Mutating a nanobody against an orphan protein

The target is an orphan protein with this sequence: MKKLSKVQLKQQTLVLNVADALEEQARAEIPGMLQCWFDVEYHLFPGSLLLCFQFENDQALKAAEPQLLKWQKRLSAAMVKKGVILKDMRKHLTFTLKGPED

The starting nanobody, numbered sequentially along its chain, is: EVQVVESGGGLVQPGGSLRLSCAASGFTFSFVRGSMAWYRQAPGNQHERVAIITSGGGTSYRDSVKGRFTISRDNAKNTGYLQMNSLKSEDTAVYYCATVIPRLGLVNPWKLYWGQGTQVTVSS

Computed backbone of the complex, before any changes:
């Protein structure tokens, strides 16, 4: 099991804080949004970052799909405020029914 | 080691109520950052998620329990609850608490913890 370096831990903490902030906003704005989690391959950070918005059911997910680009842009903006540039914002946030345990 | 322990199960008549508890221990756990779900399994069936409460307080319920079950959490006690009202024979199952806690410093921070389950039996 690999442990993170000090730099990678800072990157992970940065992402968790961004994920928490976006979760709060999304839960307030999107019906059926449950939580935000993420996956990162740290030696490829930030290009490998994927935030996942988990929805309670397929109906809620499909209803939210027209907003996907809006949230991808919000993620990109939040990361820029932290000094991180996502070159292709559309690769870094997706809607899913899966939780982090799946 | 992290442990999750369910309690509060029992035998009740249809229409009765039970309150299940899910106590987390054995770590410096911030329940604020964790989510907690209740699953149930009747003999011969697969596990099904009954309810979830997220770190931000968001909740979701299986359609068959909406309006009858309420999930809640007490972060000061590292404990979650499932209030089950208007119980039906179909609710008979072993109920499991599942907790997902982010563990910073590891490549995959999302660690799942299951309890051993508590039996709920609804019969006349």
């Amino acid at each position: 099991m690999k442990k993170l370096s000090k730099v990678q831990l800072k990157q992970q903490t940065l992402v968790l804080n961004v994920a928490d902030a976006l979760e709060e906003q999304a839960r307030a704005e999107i019906p059926g949004m449950l939580q935000c989690w993420f996956d990162v391959e740290y030696h490829l950070f930030p290009g490998s970052l994927l935030l996942c918005f988990q929805f309670e059911n397929d109906q809620a997910l499909k209803a939210a799909e027209p907003q996907l680009l809006k949230w991808q842009k919000r993620l990109s903006a939040a990361m820029v405020k932290k000094g991180v540039i996502l070159k292709d914002m559309r690769k870094h946030l997706t809607f899913t029914l899966k939780g982090p345990e799946d | 080691e992290v442990q999750v322990v369910e309690s509060g199960g029992g035998l009740v008549q249809p229409g009765g109520s039970l309150r299940l508890s899910c106590a987390a221990s054995g770590f410096t756990f911030s329940f604020v950052r964790g989510s907690m779900a209740w699953y149930r399994q009747a003999p011969g069936n697969q596990h099904e998620r009954v309810a979830i409460i997220t770190s931000g307080g968001g909740t979701s319920y299986r359609d068959s329990v909406k309006g009858r079950f309420t999930i809640s959490r007490d972060n000061a006690k590292n404990t979650g609850y499932l209030q089950m009202n208007s119980l039906k024979s179909e609710d008979t199952a072993v109920y499991y608490c599942a907790t997902v806690i982010p563990r910073l410093g590891l490549v995959n921070p999302w660690k799942l913890y299951w309890g051993q389950g508590t039996q709920v039996t609804v019969s006349s």

No experiments lie behind what follows: both the structures and the effects on binding are computed predictions.

Round 1. G34N/L104W/V107P changes one CDR1 residue and two in CDR3. The binder's G34 has no lasting contact, its L104 rests against target Q12 and L16, and its V107 lies on target K2 and L4. Predicted affinity is far lower, and the starting design remains the parent sequence. No reliable bound structure emerges. A bulky tryptophan or a backbone-restricting proline could disturb CDR3, but the three mutations cannot be separated.

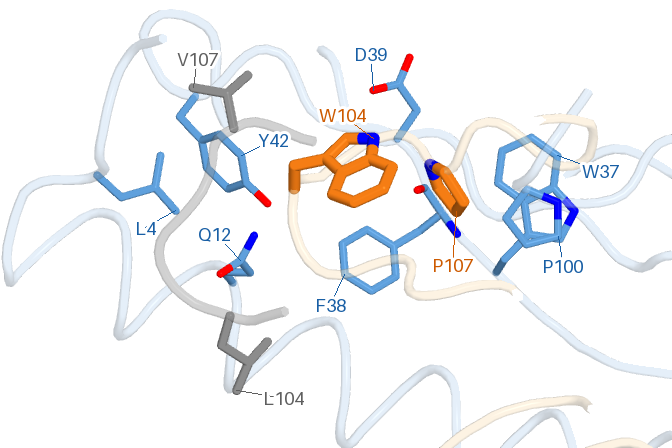
L104W and V107P, with the variant overlaid on the parent's pose near target L4, Q12 and Y42; old side chains are gray, new ones orange and target residues blue. Each close-up shows one of several predicted models, with close polar atoms joined by dashes; some don't hold up in repeat predictions, and the text doesn't count them.

Round 2. L104Y/L106I replaces the same leucine along with binder L106, which touches target M1 and hydrogen bonds through its backbone to target Q12. The variant badly underperforms in silico and is dropped. Its placement on the target is uncertain, so it is only an inference that this stretch of CDR3 is sensitive to side-chain shape.

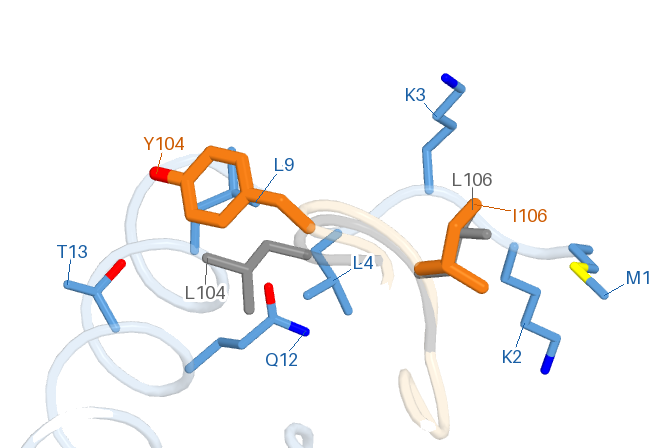
L106I and L104Y beside target M1 to L4, L9 and Q12.

Round 3. S60G/L112K alters a CDR2 serine lying against target L34 and a CDR3 leucine lying against target E101. Computed binding goes up, and this becomes the parent sequence. Binder K112 makes a backbone hydrogen bond to target E101 and a salt bridge with D102. Binder G60 only grazes target L34 and E56, while binder K66 gains a salt bridge to that glutamate. Pairing lysines with acidic target residues is the likely benefit, though neither mutation is tested alone.

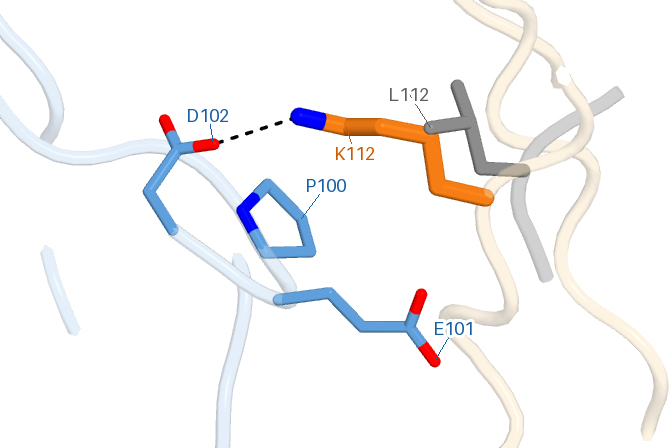
L112K next to target P100, E101 and D102.

Round 4. L104T/V107W/W110I changes three CDR3 contacts: L104 on target Q12 and L16, V107 on target K2 and L4, and W110 on target W37, F38 and P100. The last two also hydrogen bond to the target backbone. The combination is predicted to impair binding severely and is discarded. No dependable complex is obtained, plausibly because so much nonpolar packing is reshaped at once.

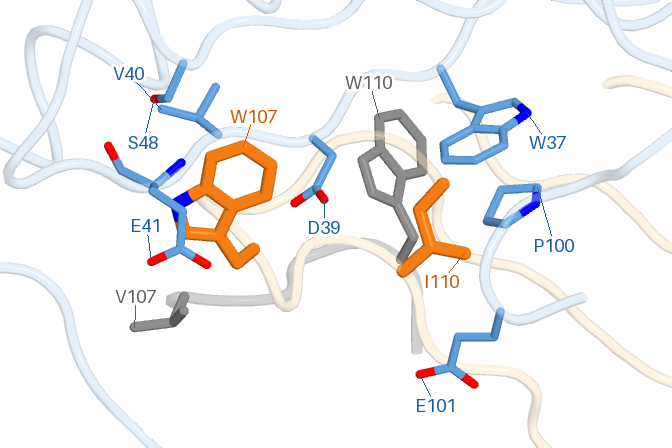
V107W and W110I, with the variant overlaid on the parent's pose near target W37, D39 and P100.

Round 5. In S35F/G56S/K111S, binder S35 and K111 start out just brushing target Q35 and E101, respectively, while the backbone of binder G56 hydrogen bonds to target R27. Predicted affinity is about the same, so the parent sequence stays. The new phenylalanine contacts target Q35, P100 and E101, and binder S56 touches and hydrogen bonds to R27. Binder S111 has no steady partner. Binder R49 gains a salt bridge to target E101, but K112 loses its hydrogen bond and salt bridge, so gains and losses may cancel.

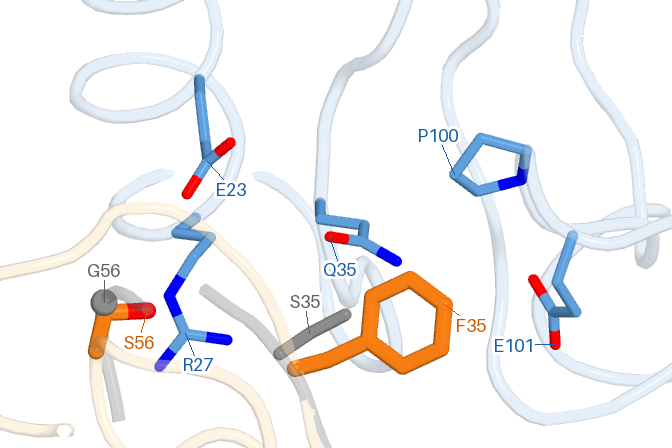
G56S and S35F with target R27, Q35, P100 and E101.

Round 6. G105W/W110M replaces the tryptophan on target W37, F38 and P100, plus a CDR3 glycine whose backbone hydrogen bonds to target L4 and Q12. Computed binding goes down sharply, and neither mutation is kept. The variant has no trustworthy pose. A large ring may not fit where the backbones meet, and methionine lacks the flat aromatic face of W110.

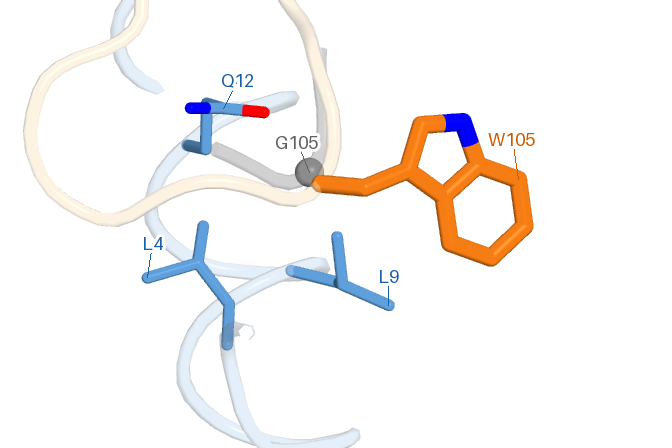
G105W near target L4, L9 and Q12.

Round 7. G34I/L104P pairs a mutation at the noncontacting CDR1 glycine with another at the leucine on target Q12 and L16. The pair is expected to hurt and is set aside. Binder I34 has no lasting contact, and P104 holds L16 but not Q12. Target L16 also loses binder R33 as a partner and gains W110. Poorer coverage of the target helix is a reasonable explanation.

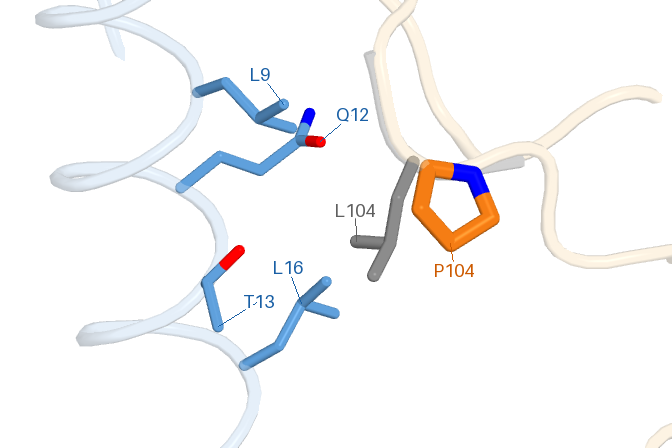
L104P facing target L9, Q12, T13 and L16.

Round 8. G57W/W110Y changes a CDR2 glycine that skims target R27 and the CDR3 tryptophan on target W37, F38 and P100. Computed binding is essentially unchanged, and the parent sequence is retained. Binder W57 still only skims R27. Binder Y110 reproduces the packing and the hydrogen bond to the backbone of target F38, suggesting that another aromatic hydrogen bond donor can do this job.

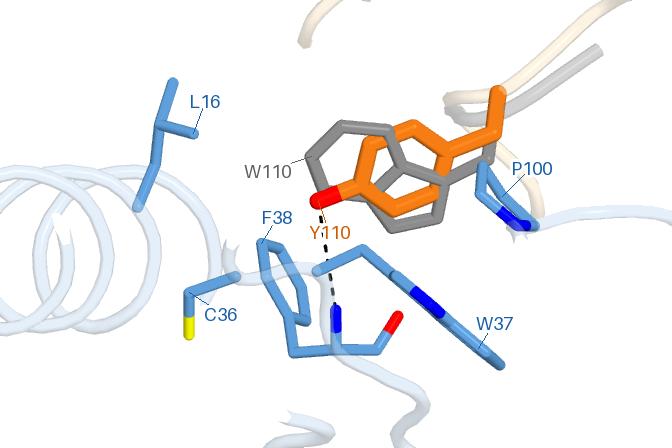
W110Y against target W37, F38 and P100.

Round 9. V100L/V107L lengthens two CDR3 valines. The first touches target P100; the second touches target K2 and L4 and pairs with the K2 backbone. Predicted affinity is lower, so both valines stay. Binder L100 still meets the proline, and L107 keeps the backbone bond while shifting its packing to target L4 and Y42. Binder T54 trades packing on target L34 for a hydrogen bond to R27. The longer side chains may nudge the fit, but the contacts give no clear cause.

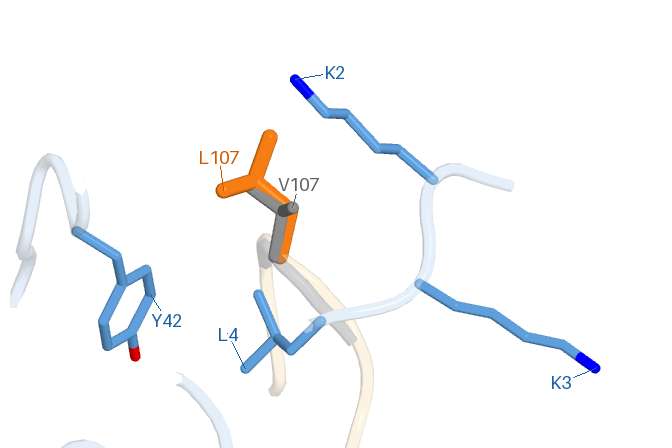
V107L among target K2, K3, L4 and Y42.

Round 10. L104D/V107I puts an acid in place of the leucine on target Q12 and L16, and enlarges the valine on target K2 and L4. This underperforms by a wide margin in silico and is not carried forward. No convincing pose is found. Burying a charge against target L16 would probably be costly, although the isoleucine may contribute.

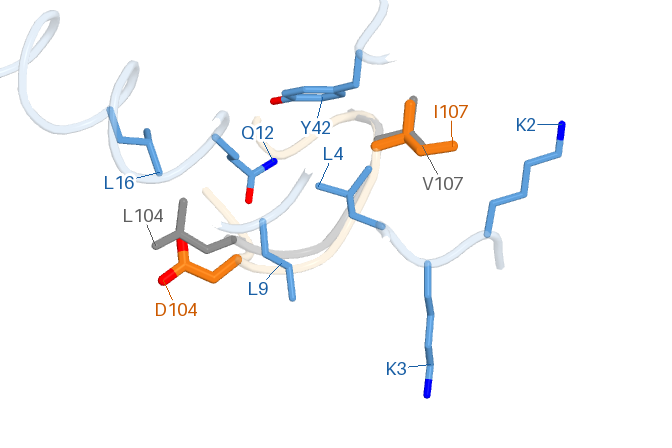
V107I and L104D with target K2, L4, Q12 and L16.

Round 11. G60S/P102L restores serine where glycine grazes target L34 and E56, and replaces a CDR3 proline that has no steady contact. Predicted affinity is much higher, making this the parent sequence. Binder L102 now lies against target L16, while S60 contacts L34 and hydrogen bonds to E56. Binder L106 picks up target K3, whereas binder K66 loses its salt bridge and L104 its contact with L16. Both the new nonpolar contact and the hydrogen bond plausibly contribute.

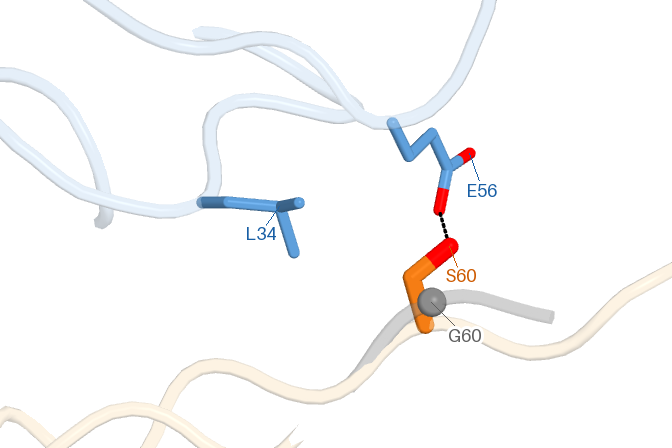
G60S beside target L34 and E56.

Round 12. S35I/T54F mutates a CDR1 serine that brushes target Q35 and a CDR2 threonine that sits on target L34 and Q35, hydrogen bonding to the L34 backbone. Computed binding falls steeply, and the variant is rejected. Both new side chains touch Q35, and binder F54 also touches L34, but it has no hydroxyl for the hydrogen bond. Bonds from binder G57 to target R27 and binder S60 to target E56 vanish too, as does binder V100's contact with target P100. The ring may be displacing CDR2.

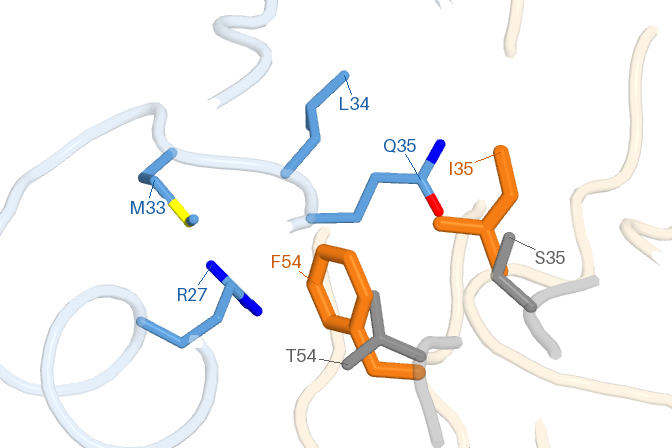
T54F and S35I, with the old binder overlaid on the new pose near target R27, L34 and Q35.

Round 13. S60A/W110R/K112L removes the serine bonded to target E56, the tryptophan on target W37, F38 and P100, and the lysine paired with target D102. Together they are expected to hurt greatly, and none is kept. Binder A60 touches only L34, and L112 touches E101 without a salt bridge. Binder R110 retains P100 and the bond to the F38 backbone but loses the aromatic packing. Compared with tyrosine in round 8, this hints that the ring matters, though the lost polar contacts could matter as much.

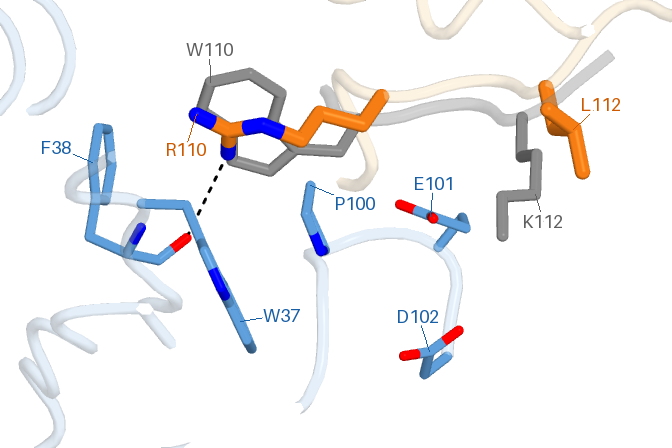
W110R and K112L with target W37, F38 and P100 to D102.

Round 14. S30G/G34I/G58A changes two CDR1 residues without lasting contacts and a CDR2 glycine at the edge of target R27 and L34. The variant outperforms the parent sequence in silico and takes its place. Binder A58 settles against R27 and L34, although G57 loses its backbone bond to R27. The added methyl is the most visible explanation, but G30 and I34, still away from the target, could influence loop shape. The presence of G34I here also points to L104P as the likelier problem in round 7.

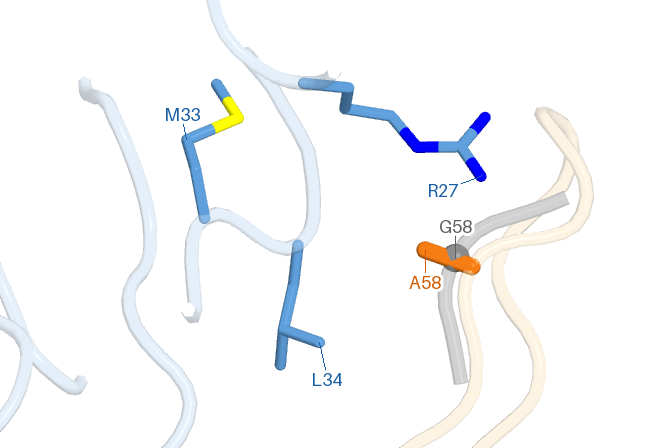
G58A next to target R27, M33 and L34.

Round 15. R33N/G105V replaces the CDR1 arginine that lies on target L16 and forms a salt bridge with D20, along with the glycine bonded to target L4 and Q12. Predicted affinity is far lower, so the parent sequence stands. The complex cannot be modelled with confidence. Lost charge pairing and crowding by a branched side chain are both plausible causes.

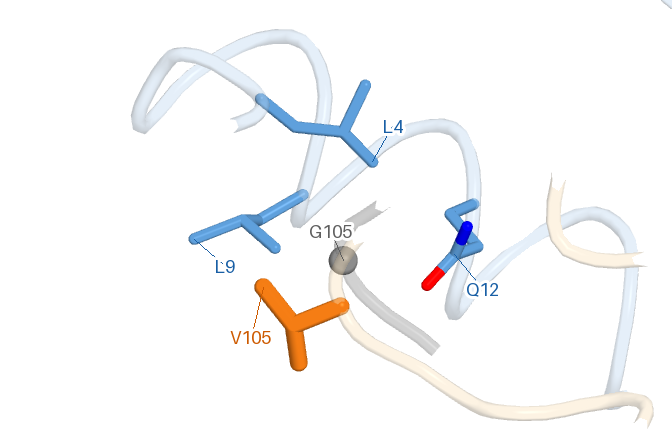
G105V near target L4, L9 and Q12.

Round 16. G56E/V100I alters the binder glycine whose backbone bonds to target R27 and the binder valine on target P100. It is predicted to impair binding and is dropped. The new glutamate only grazes target E23 and R27, with no salt bridge and without the former backbone bond; nearby E23 may offset any attraction to the arginine. Binder I100 scarcely reaches the proline, and target L34 exchanges binder A58 for I52.

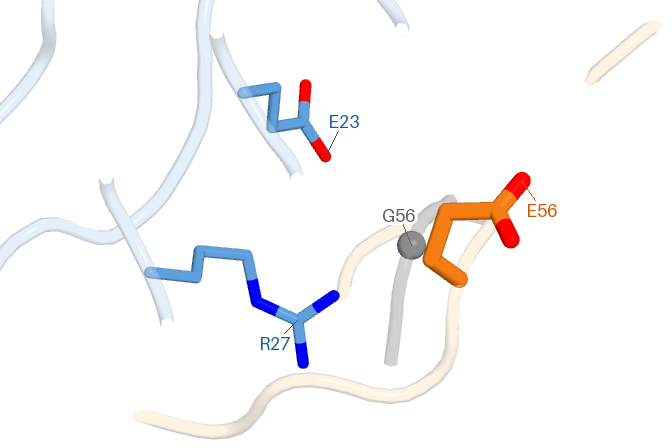
Binder mutation G56E beside target E23 and R27.

Round 17. S60N/L104G/G105A changes the serine on target L34 and E56, the leucine on target Q12 and L16, and the glycine bonded to target L4 and Q12. Computed binding goes down heavily, and nothing is carried forward. With no reliable pose the cause is uncertain, but glycine at binder position 104 would remove packing and could loosen the loop.

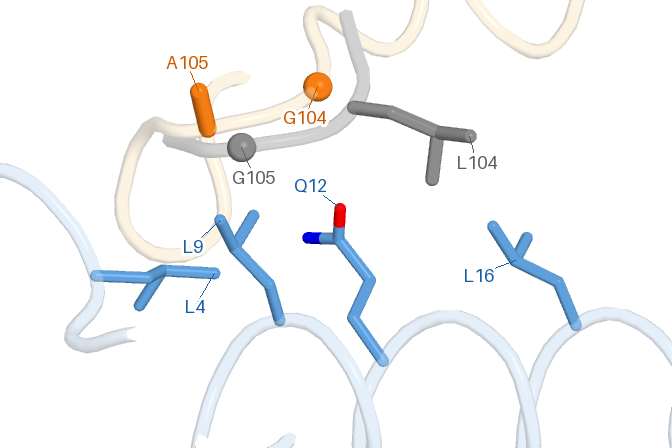
G105A and L104G with target L4, L9, Q12 and L16.

Round 18. R33I/S60D/G105A revisits the arginine paired with target D20, the serine bonded to target E56 and the same CDR3 glycine. The variant strongly underperforms in silico and is discarded. Binder I33 has no steady contact, and D60 puts a negative charge beside target E56. Binder L104 loses target Q12, while I52 gains target L34. Binder A105 keeps both backbone bonds, so the two charge changes look the likelier causes.

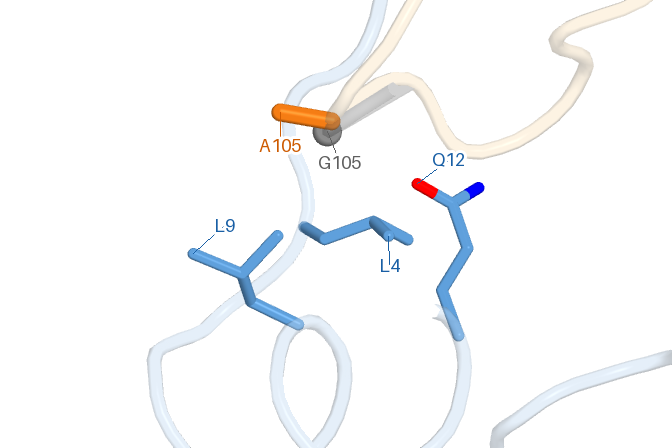
G105A beside target L4, L9 and Q12.

Round 19. S60D/L104A replaces the serine on target L34 and E56 and shortens the leucine on target Q12 and L16. Predicted affinity is much lower, leaving the parent sequence in place. Binder D60 again sits against E56, and A104 hardly reaches Q12. Charge repulsion and lost packing probably both play a part.

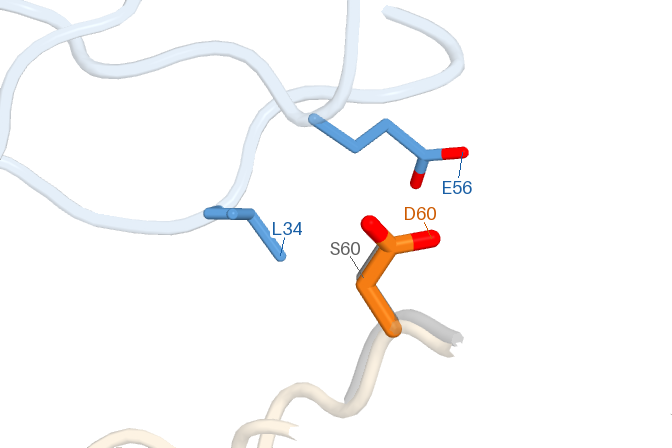
S60D with target L34 and E56.

The best design overall comes from round 14. It carries S30G/G34I/G58A/P102L/L112K, has a confidently modelled interface, and is predicted to bind far better than the start.

Its sequence is: EVQVVESGGGLVQPGGSLRLSCAASGFTFGFVRISMAWYRQAPGNQHERVAIITSGGATSYRDSVKGRFTISRDNAKNTGYLQMNSLKSEDTAVYYCATVILRLGLVNPWKKYWGQGTQVTVSS

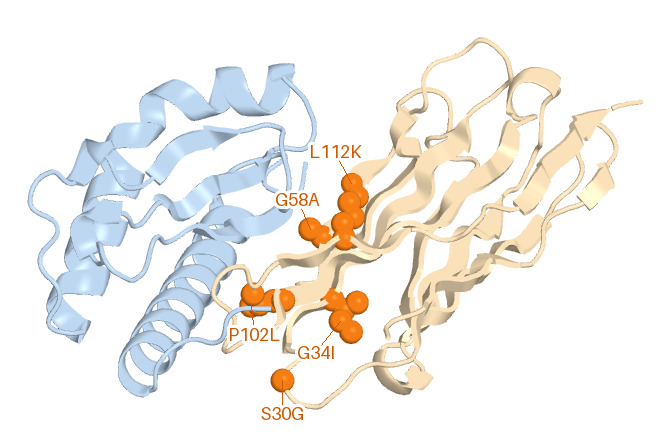
The whole final complex, with the target pale blue, the binder pale orange and side chains that differ from the start as orange spheres.

The predictions favor a binder whose CDR3 combines close nonpolar packing with backbone hydrogen bonds. That means leucines at 102 and 104 over target L16, with L102 also reaching target F38, and G105, L106 and V107 along the target's N-terminus. Binder position 110 suits an aromatic hydrogen bond donor, tryptophan or apparently tyrosine, against target W37, F38 and P100, and valine suits binder position 100. Around this core, the favored designs place positive R33 and K112 opposite target D20 and D102. In CDR2 they keep side chains small: T54, G56 and A58 near target R27, L34 and Q35, and the S60 hydroxyl toward target E56.

The predictions disfavor an acid at binder position 60, a large ring at 54, larger residues at 100 and 107, and loss of R33 or the aromatic ring at 110. Every variant that replaces L104 or G105 also has lower computed binding. Since all these mutations come in combinations, each preference is an inference from the pattern across rounds.